# Changing a minibinder against uroporphyrinogen-III synthase

The target was uroporphyrinogen-III synthase from *Gracilibacillus*.

Target sequence: MKQPLAGKNIMVTREATQALPLVHLLEAEGASCYRVPLLRFKAIINKKNHQQFLQLKEKADWLFFTSANAVCFFDHYVKTMGLTINQKIASVGEKTTSMLESYGYIIDFQPTVYRGDIMVKEFLHRYGKQKIALIVGSKSRPEIPQLLKKAEISFEKIVIYRTIKNTEVQPLLKQTVSKVDAVFFTSPSTVQAFQQFLTTQHFERIKEEVVAVAIGQTTATALEKAMFSDIISPDNFTIEDMVQCYINYMEKR

Starting binder: MKEKEEEVEVNGEKARIKYSKKEGLKVRIERPGKLPYVLDIDEEELEFFLENPELVVVDVSVNGIPYPVTYPKEEIKPFLEAIKSLV

Modelled complex:
Amino acid sequence: MKQPLAGKNIMVTREATQALPLVHLLEAEGASCYRVPLLRFKAIINKKNHQQFLQLKEKADWLFFTSANAVCFFDHYVKTMGLTINQKIASVGEKTTSMLESYGYIIDFQPTVYRGDIMVKEFLHRYGKQKIALIVGSKSRPEIPQLLKKAEISFEKIVIYRTIKNTEVQPLLKQTVSKVDAVFFTSPSTVQAFQQFLTTQHFERIKEEVVAVAIGQTTATALEKAMFSDIISPDNFTIEDMVQCYINYMEKR
Amino acid sequence: MKEKEEEVEVNGEKARIKYSKKEGLKVRIERPGKLPYVLDIDEEELEFFLENPELVVVDVSVNGIPYPVTYPKEEIKPFLEAIKSLV
């Protein structure tokens, strides 16, 4: 069926800078989307990391990036401070590499597999001990720092962004949530924010009225705990499969 | 803690500062005919930006969606000082 989601109104709750691919996929299937980014990424700029950036040339020969988000905040901060980056760059995988290249950075290393342990293992085999700056968000996994510490590698962790609830969109959420057939959730934190931003009475009605689409199991579990009546999720944790999951669900109704 | 609201004069212009300390310092600065500024910072960040106003990242809210902007420190520093005096 061409345009299987024609006439469907869908709320996309993903962070604003990351939401467009999902919106485009849904619109390609005929849906109308309400973009209500329940989370946003906030730059962390403080005395500690400001000093770390000023000393980067002396303290690190390599920059490690383990998320595409970190690249965006790094580039903004570097440009704001007028810094020239001469370090070699290691990327954990293709999404992070693509983001680095989009800002004009040249990648010197990427592991064969998108895994932090493989990244550290292959890096050390190829280059030996180096001075490393890890450019990360506040909730980054501890695996890479732990592995570098175990290998007695000199490194410095520079935390440059955090994830926060986007309280600014609360009025937009309240104005639009009764107009949608489905809400797409890409993390447990978006489920929490959705519940927190609505009044108890409003949430109790909406959780019975919408189809809640989770990107994966941890988000689906959060929806179950919040007592949504209609929860679906794909077998593979991709936005493409989220959209297909909802199409299949609507065909069976 | 409920959201508080104060009217101030900054840069020769009346502004309304809405703020809450529930989880960090959340600030909305409204001025007639201009898009609101939004800050989500803690007290340590506020102190840092008072000393380094050129590094502050403030969002402009457009239909509930915040977008970061860059502006002259002369414009933002008086707002940071006003926020400090209120909180």
């Amino acid at each position: 069926m061409k345009q299987p989601l024609a006439g469907k109104n869908i709320m996309v709750t993903r962070e604003a800078t990351q939401a467009l691919p999902l919106v485009h996929l849904l619109e390609a299937e005929g849906a109308s989307c309400y973009r209500v980014p329940l989370l946003r990424f906030k730059a962390i700029i403080n005395k500690k990391n400001h000093q770390q950036f000023l000393q980067l040339k002396e303290k690190a020969d390599w920059l490690f990036f383990t998320s595409a988000n970190a690249v965006c905040f790094f580039d903004h901060y570097v440009k704001t401070m007028g810094l020239t980056i001469n370090q070699k760059i290691a990327s954990v995988g293709e999404k992070t590499t693509s983001m680095l290249e989009s800002y004009g950075y040249i990648i010197d290393f990427q592991p064969t597999v998108y895994r932090g342990d493989i990244m550290v293992k292959e890096f050390l085999h190829r280059y030996g001990k180096q001075k490393i700056a890890l450019i990360v968000g506040s909730k980054s996994r501890p695996e890479i720092p732990q592995l570098l510490k175990k290998a007695e590698i000199s490194f410095e962790k520079i935390v440059i962004y955090r994830t926060i609830k986007n309280t600014e969109v609360q009025p937009l959420l309240k104005q639009t949530v009764s107009k949608v057939d489905a809400v797409f959730f890409t993390s447990p934190s978006t489920v929490q924010a959705f519940q927190q931003f609505l009044t108890t009475q409003h949430f109790e009605r909406i959780k019975e009225e919408v189809v809640a689409v989770a990107i994966g199991q941890t988000t689906a579990t959060a929806l179950e705990k919040a007592m949504f009546s209609d929860i679906i999720s794909p077998d593979n944790f991709t936005i493409e499969d989220m959209v297909q999951c909802y199409i299949n669900y609507m065909e069976k109704r | 803690m409920k959201e508080k609201e104060e009217e101030v004069e900054v840069n020769g212009e009346k502004a309304r500062i809405k703020y809450s300390k529930k989880e960090g310092l959340k600030v909305r600065i409204e001025r007639p005919g201009k898009l609101p500024y939004v800050l989500d910072i803690d007290e340590e960040e506020l102190e840092f930006f008072l000393e380094n106003p050129e590094l502050v990242v403030v969002d402009v809210s457009v239909n509930g969606i915040p977008y970061p902007v860059t502006y002259p420190k002369e414009e933002i520093k008086p707002f940071l000082e006003a926020i400090k005096s209120l909180v």

All structures and outcomes here were computed predictions, not laboratory measurements.

## Round 1: lysine in place of Val38, tryptophan in place of Phe49, aspartate in place of Pro66

This variant was predicted to bind more weakly than the starting design. The binder's Val38 had rested against the target's Glu168, Phe49 against its Ile45, and Pro66 against its Arg40 and Asn166. The variant could not be placed reliably, leaving the cause unclear.

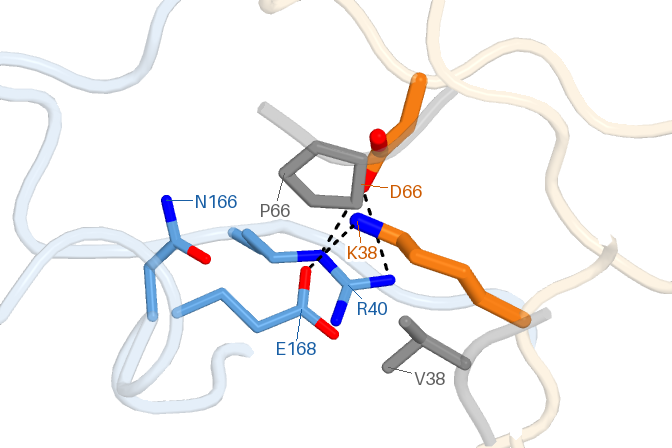
Lysine in place of Val38 and aspartate in place of Pro66 (old side chains gray, new orange), with target Arg40, Asn166 and Glu168 (blue). The close-ups each come from a single predicted structure, whose polar contacts are dashed; some don't hold up in repeat predictions, and the text doesn't count them.

## Round 2: glutamate in place of Lys26, aspartate in place of Glu45, tyrosine in place of Phe48

Under these changes, the modelled interface became weaker, with no dependable pose. The binder's Lys26 had grazed target Thr167, Glu45 had formed salt bridges with target Lys42 and Arg162, and Phe48 had nestled against target Ile45, Asn46, Lys47 and His50. Aspartate may have been too short, or tyrosine's hydroxyl awkward to bury.

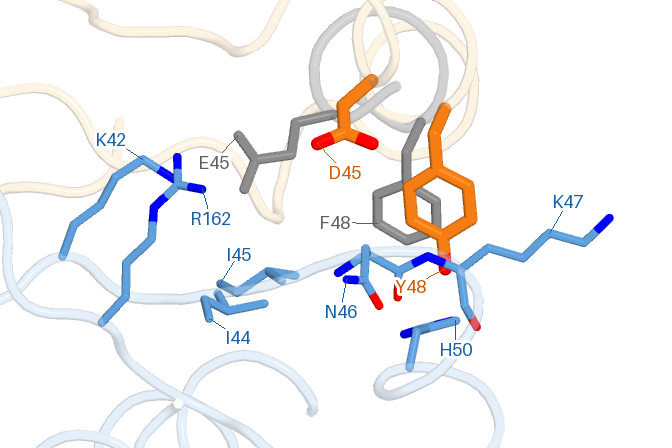
Tyrosine in place of Phe48 and aspartate in place of Glu45, overlaid on the earlier pose near target Lys42, Ile45 and Arg162.

## Round 3: leucine in place of Val57, valine in place of Pro66

The complex bearing this pair was predicted to be tighter, and it became the best design so far. Binder Val57 had only brushed the target's Ile45 and His76, whereas the longer leucine packed against both and reached its Ala43. Binder Val66 kept target Arg40 and traded Asn166 for Glu168. Fuller packing plausibly outweighed a lost salt bridge between binder Glu45 and target Lys42.

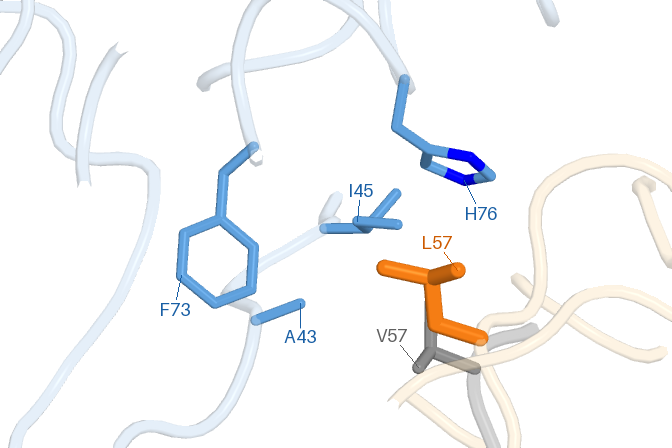
Leucine in place of Val57, with target Ala43, Ile45, Phe73 and His76.

## Round 4: lysine in place of Glu54, methionine in place of Val66

When these changes were applied, predicted binding stayed about the same, and neither was kept. Binder Lys54 gave up a faint contact with target Thr80, while Met66 met target Arg40 and Glu168 just as valine had. Salt bridges gained elsewhere brought no net benefit.

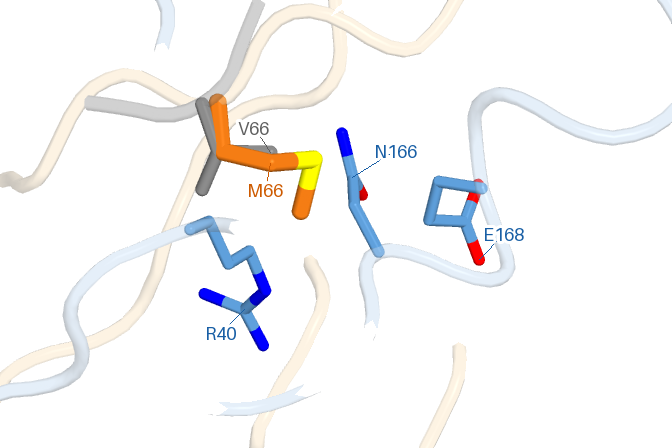
Methionine in place of Val66, with target Arg40, Asn166 and Glu168.

## Round 5: threonine in place of Asp42, methionine in place of Phe49

Set against the best design so far, this variant was a stronger predicted binder, and both changes were carried forward. Binder position 42 had no steady contact either way, and Met49 touched target Ile45 less than phenylalanine had. The benefit may have been indirect: binder Glu45 gained a salt bridge to target Arg162, Phe48 gained packing against target Ile45, and Leu55 made a backbone hydrogen bond to target His76.

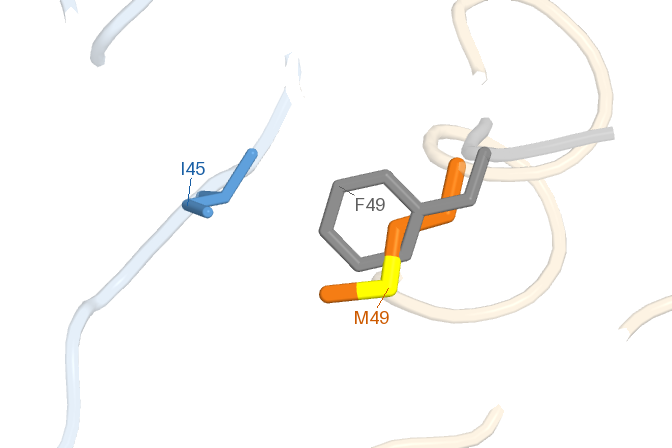
Methionine in place of Phe49, with target Ile45.

## Round 6: asparagine in place of Val38, tryptophan in place of Met49

With this pair, the computed interface became weaker. Binder Trp49 turned a glancing contact with target Ile45 into a hydrogen bond to its backbone, but polar Asn38 lost most of valine's packing against target Glu168. The salt bridge to target Arg162 also disappeared.

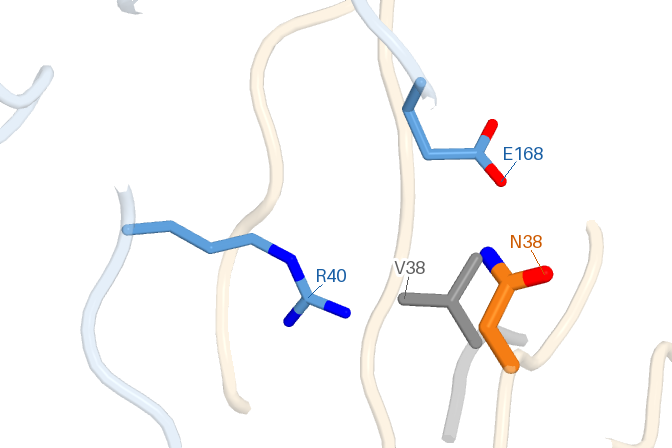
Asparagine in place of Val38, with target Arg40 and Glu168.

## Round 7: aspartate in place of Glu45, histidine in place of Met49, glutamate in place of Leu57

The resulting complex was expected to be looser. The binder's shorter Asp45 lay against target Asn46 instead of pairing with Arg162. Binder Glu57 exchanged leucine's packing against target Ile45, Phe73 and His76 for a backbone hydrogen bond to target Lys42, suggesting that charge suited this largely nonpolar patch poorly. Binder His49 hydrogen-bonded to the backbone of target Ile45 without rescuing the variant.

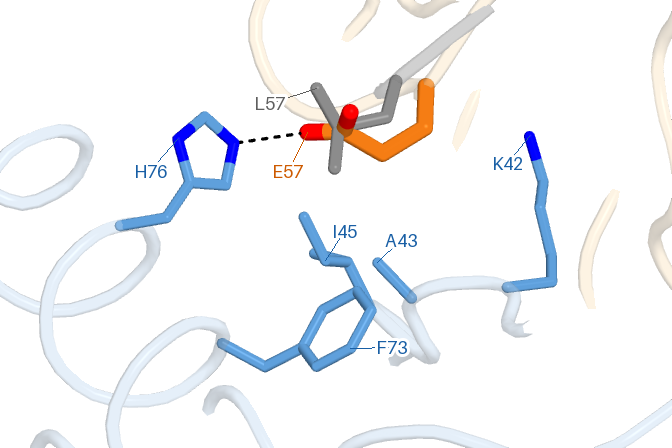
Glutamate in place of Leu57, with target Lys42, Ile45, Phe73 and His76.

## Round 8: valine in place of Leu57, glutamate in place of Asp59

This variant was a weaker predicted binder than the best design so far. The binder's smaller Val57 kept target Ile45 and His76 but lost Phe73. Binder Glu59 kept aspartate's salt bridge to target Arg40 but merely leaned on Lys42, its other former charge partner. Side-chain length may have mattered at either position.

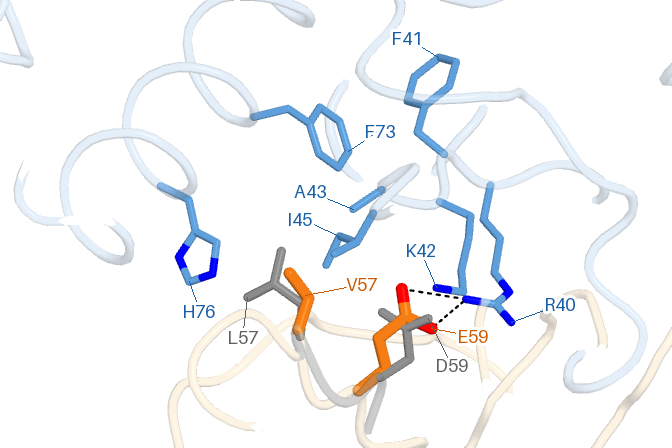
Valine in place of Leu57 and glutamate in place of Asp59, with target Arg40, Lys42, Ile45 and Phe73.

## Round 9: arginine in place of Lys26, asparagine in place of Leu55, lysine in place of Ser85

Under these changes, the modelled interface became stronger, and all three were kept. Binder Arg26 reached target Thr167, where lysine had lacked a steady contact. Binder Asn55 gave up leucine's contacts with target His50, His76 and Tyr77, but stayed against Thr80 and hydrogen-bonded to its backbone, something leucine's side chain cannot do. Binder position 85 remained without a steady partner.

Elsewhere, the binder's Asp40, Phe48 and Pro68 gained contacts with the target's Arg40, Met81 and His76, respectively. No single change could be credited.

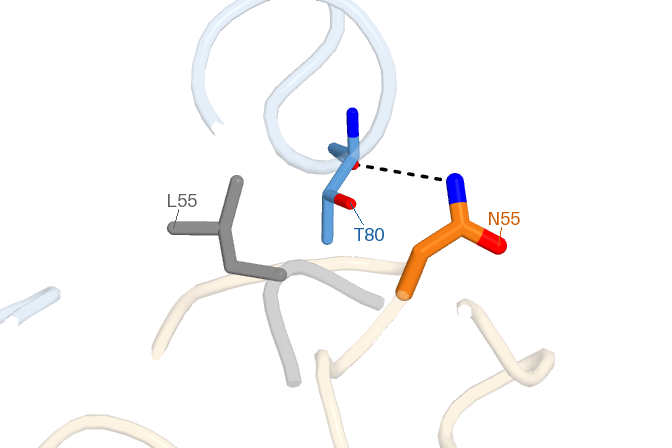
Asparagine in place of Leu55, near target Thr80, with the old binder overlaid on the new pose.

## Round 10: glutamate in place of Lys22, isoleucine in place of Pro68

When this pair was applied, predicted binding weakened. Binder Glu22 lost lysine's light touch on target Gln196. Binder Ile68 kept target His76 and added Phe73, but binder Phe48 slipped off target Met81. Proline's rigid ring may have helped hold the binder's shape.

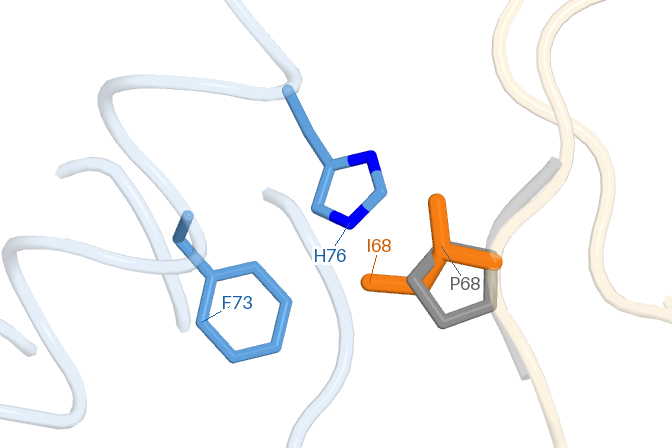
Isoleucine in place of Pro68, with target Phe73 and His76.

## Round 11: aspartate in place of Glu23, isoleucine in place of Leu25

The complex with these changes was computed to be looser. Binder Asp23 lost a marginal contact with target Lys165, and binder position 25 had no steady partner before or after. Farther away, binder Asp40 lost its salt bridge to target Arg40 and Ile65 left target Pro37, which the local contacts did not explain.

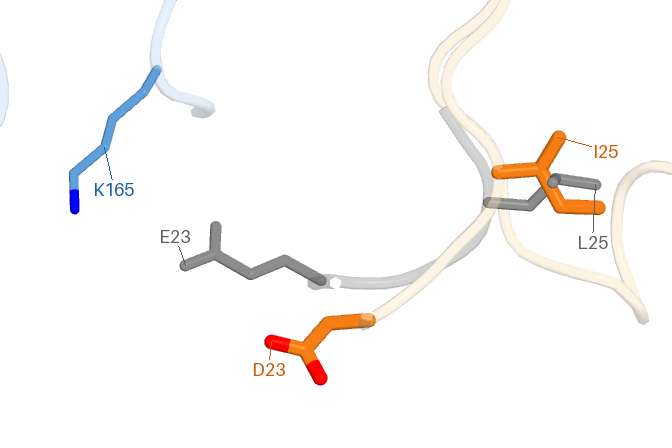
Aspartate in place of Glu23 and isoleucine in place of Leu25, with target Lys165.

## Round 12: methionine in place of Ile41, phenylalanine in place of Pro53

Compared with the best design so far, this variant was predicted to bind less well. Binder position 41 still only skimmed target Lys42 and Arg162. Binder Phe53 extended proline's contact with target Met81 to Ile45 and His50, while binder Phe48 lost target Ile45 and Met81. The two aromatic rings may have competed for one surface.

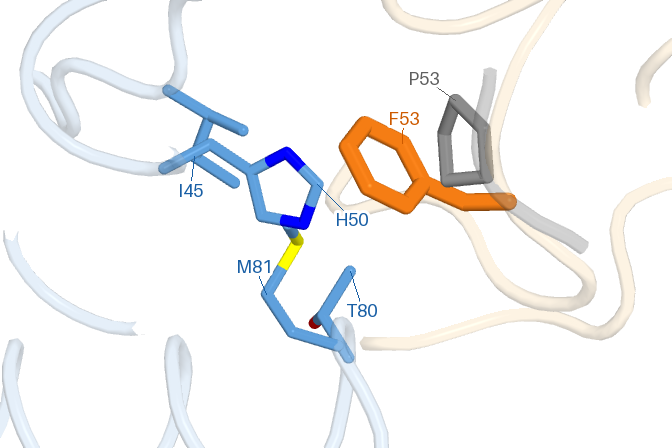
Phenylalanine in place of Pro53, with target Ile45, His50 and Met81.

## Round 13: lysine in place of Glu45, isoleucine in place of Pro68

Under this pair, the predicted interface became far weaker, and no trustworthy pose emerged. Binder Glu45 had paired with target Arg162, and Pro68 had rested on target His76. Other Ile68 variants suffered less, pointing to repulsion between the new lysine and that arginine.

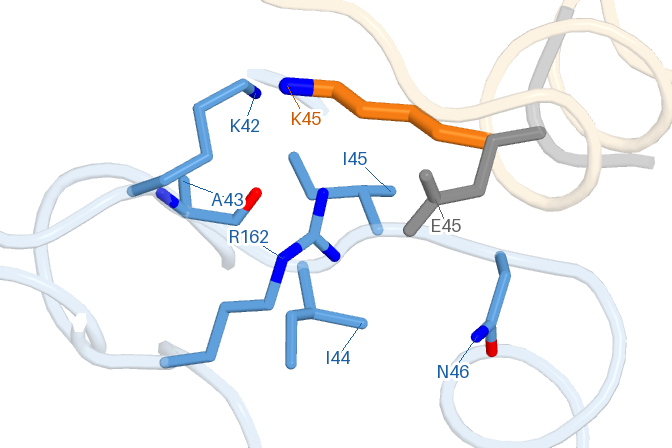
Lysine in place of Glu45, overlaid on the earlier pose near target Lys42 and Arg162.

## Round 14: aspartate in place of Glu23, methionine in place of Ile41, isoleucine in place of Pro68

This complex was expected to be looser. The binder's Asp23 and Met41 lost faint contacts with target Lys165 and Lys42, respectively. Binder Ile68 again added target Phe73, but the hydrogen bond from binder Thr70 to target Thr80 broke, perhaps because their shared binder strand shifted.

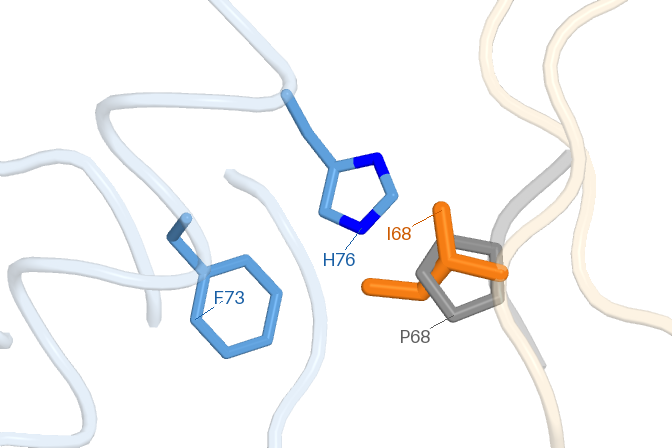
Isoleucine in place of Pro68, beside target Phe73 and His76.

## Round 15: asparagine in place of Phe48, proline in place of Val66

When these changes were made, predicted binding weakened sharply, leaving no reliable pose. Asparagine removed the broad ring that had spanned the target's Ile45, His50 and Met81. Proline replaced the valine lying against target Arg40 and Glu168. Since the starting binder had accommodated Pro66, the lost ring seemed the likelier cause.

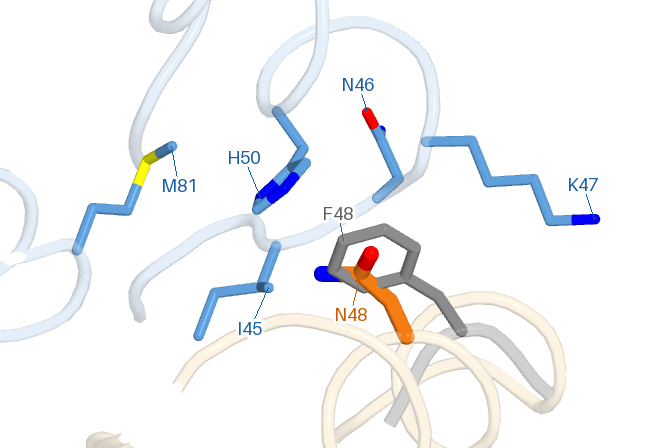
Asparagine in place of Phe48, with target Ile45, His50 and Met81.

## Round 16: threonine in place of Val38, glutamate in place of Asp59

This variant was a far weaker predicted binder and could not be confidently positioned. Threonine put a hydroxyl where valine had packed against target Glu168, while glutamate lengthened the acid bridging target Arg40 and Lys42. Either could have spoiled the fit.

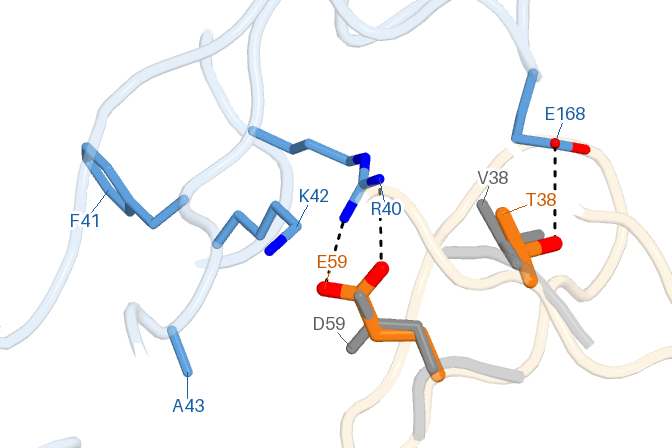
Glutamate in place of Asp59 and threonine in place of Val38, with target Arg40, Lys42 and Glu168.

## Round 17: glutamate in place of Lys2, valine in place of Ala15, isoleucine in place of Pro68

With these changes, the modelled interface became weaker. Binder positions 2 and 15 had no steady contacts in either form, while Ile68 traded target His76 for Phe73. Every Ile68 variant had fared worse, casting suspicion on that change, although it was never tried alone.

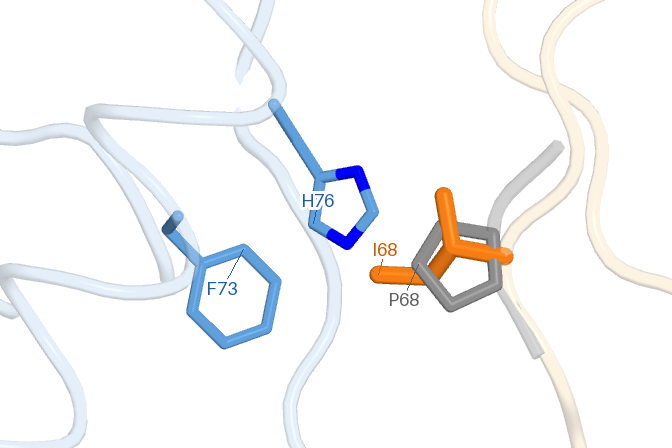
Isoleucine in place of Pro68, near target Phe73 and His76.

## Round 18: serine in place of Arg26, threonine in place of Leu57

The complex bearing this pair was predicted to be far looser. The binder's short Ser26 lost target Thr167, and Thr57 left target Ile45 to hydrogen-bond with target His76. Binder Asn55 and Pro68 also lost packing, and Thr70 its hydrogen bond. The new polar contact apparently could not repay those losses.

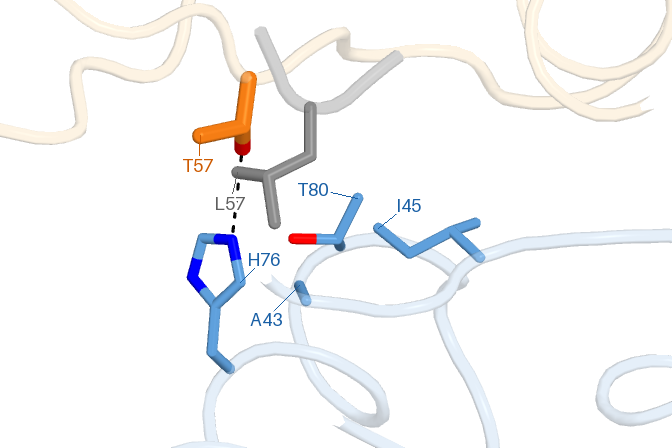
Threonine in place of Leu57, with target Ile45, His76 and Thr80.

## What the predictions favored

The best design came from round 9 and was predicted to bind far better than the start, with a confidently modelled interface. It carried Arg26, Thr42, Met49, Asn55, Leu57, Val66 and Lys85.

Final binder: MKEKEEEVEVNGEKARIKYSKKEGLRVRIERPGKLPYVLDITEEELEFMLENPENVLVDVSVNGIVYPVTYPKEEIKPFLEAIKKLV

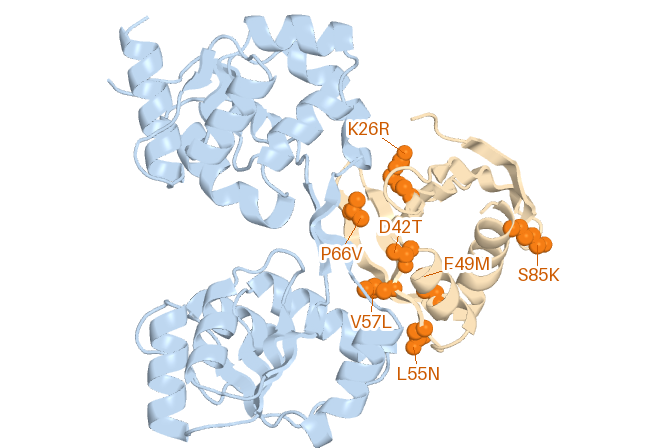
The final complex, with the target pale blue, the binder pale orange and changed side chains as orange spheres.

The predictions favored acids of the proper length facing the target's basic Arg40, Lys42 and Arg162: aspartate at binder positions 40 and 59, and glutamate at 45. Around the target's Ile45 they favored hydrophobic packing from the binder's Phe48 and Leu57. Binder Asn55 and Thr70 supplied hydrogen bonds to target Thr80. Binder Val38, Val66 and the salt-bridging Arg28 met target Glu168, and the long Arg26 reached target Thr167.

Because changes always came in groups, the warnings were inferences. On the binder, the predictions argued against shortening Glu45 or reversing its charge, lengthening Asp59, putting polar side chains at 38, 48 or 57, and swapping Pro53 or Pro68 for bulkier residues.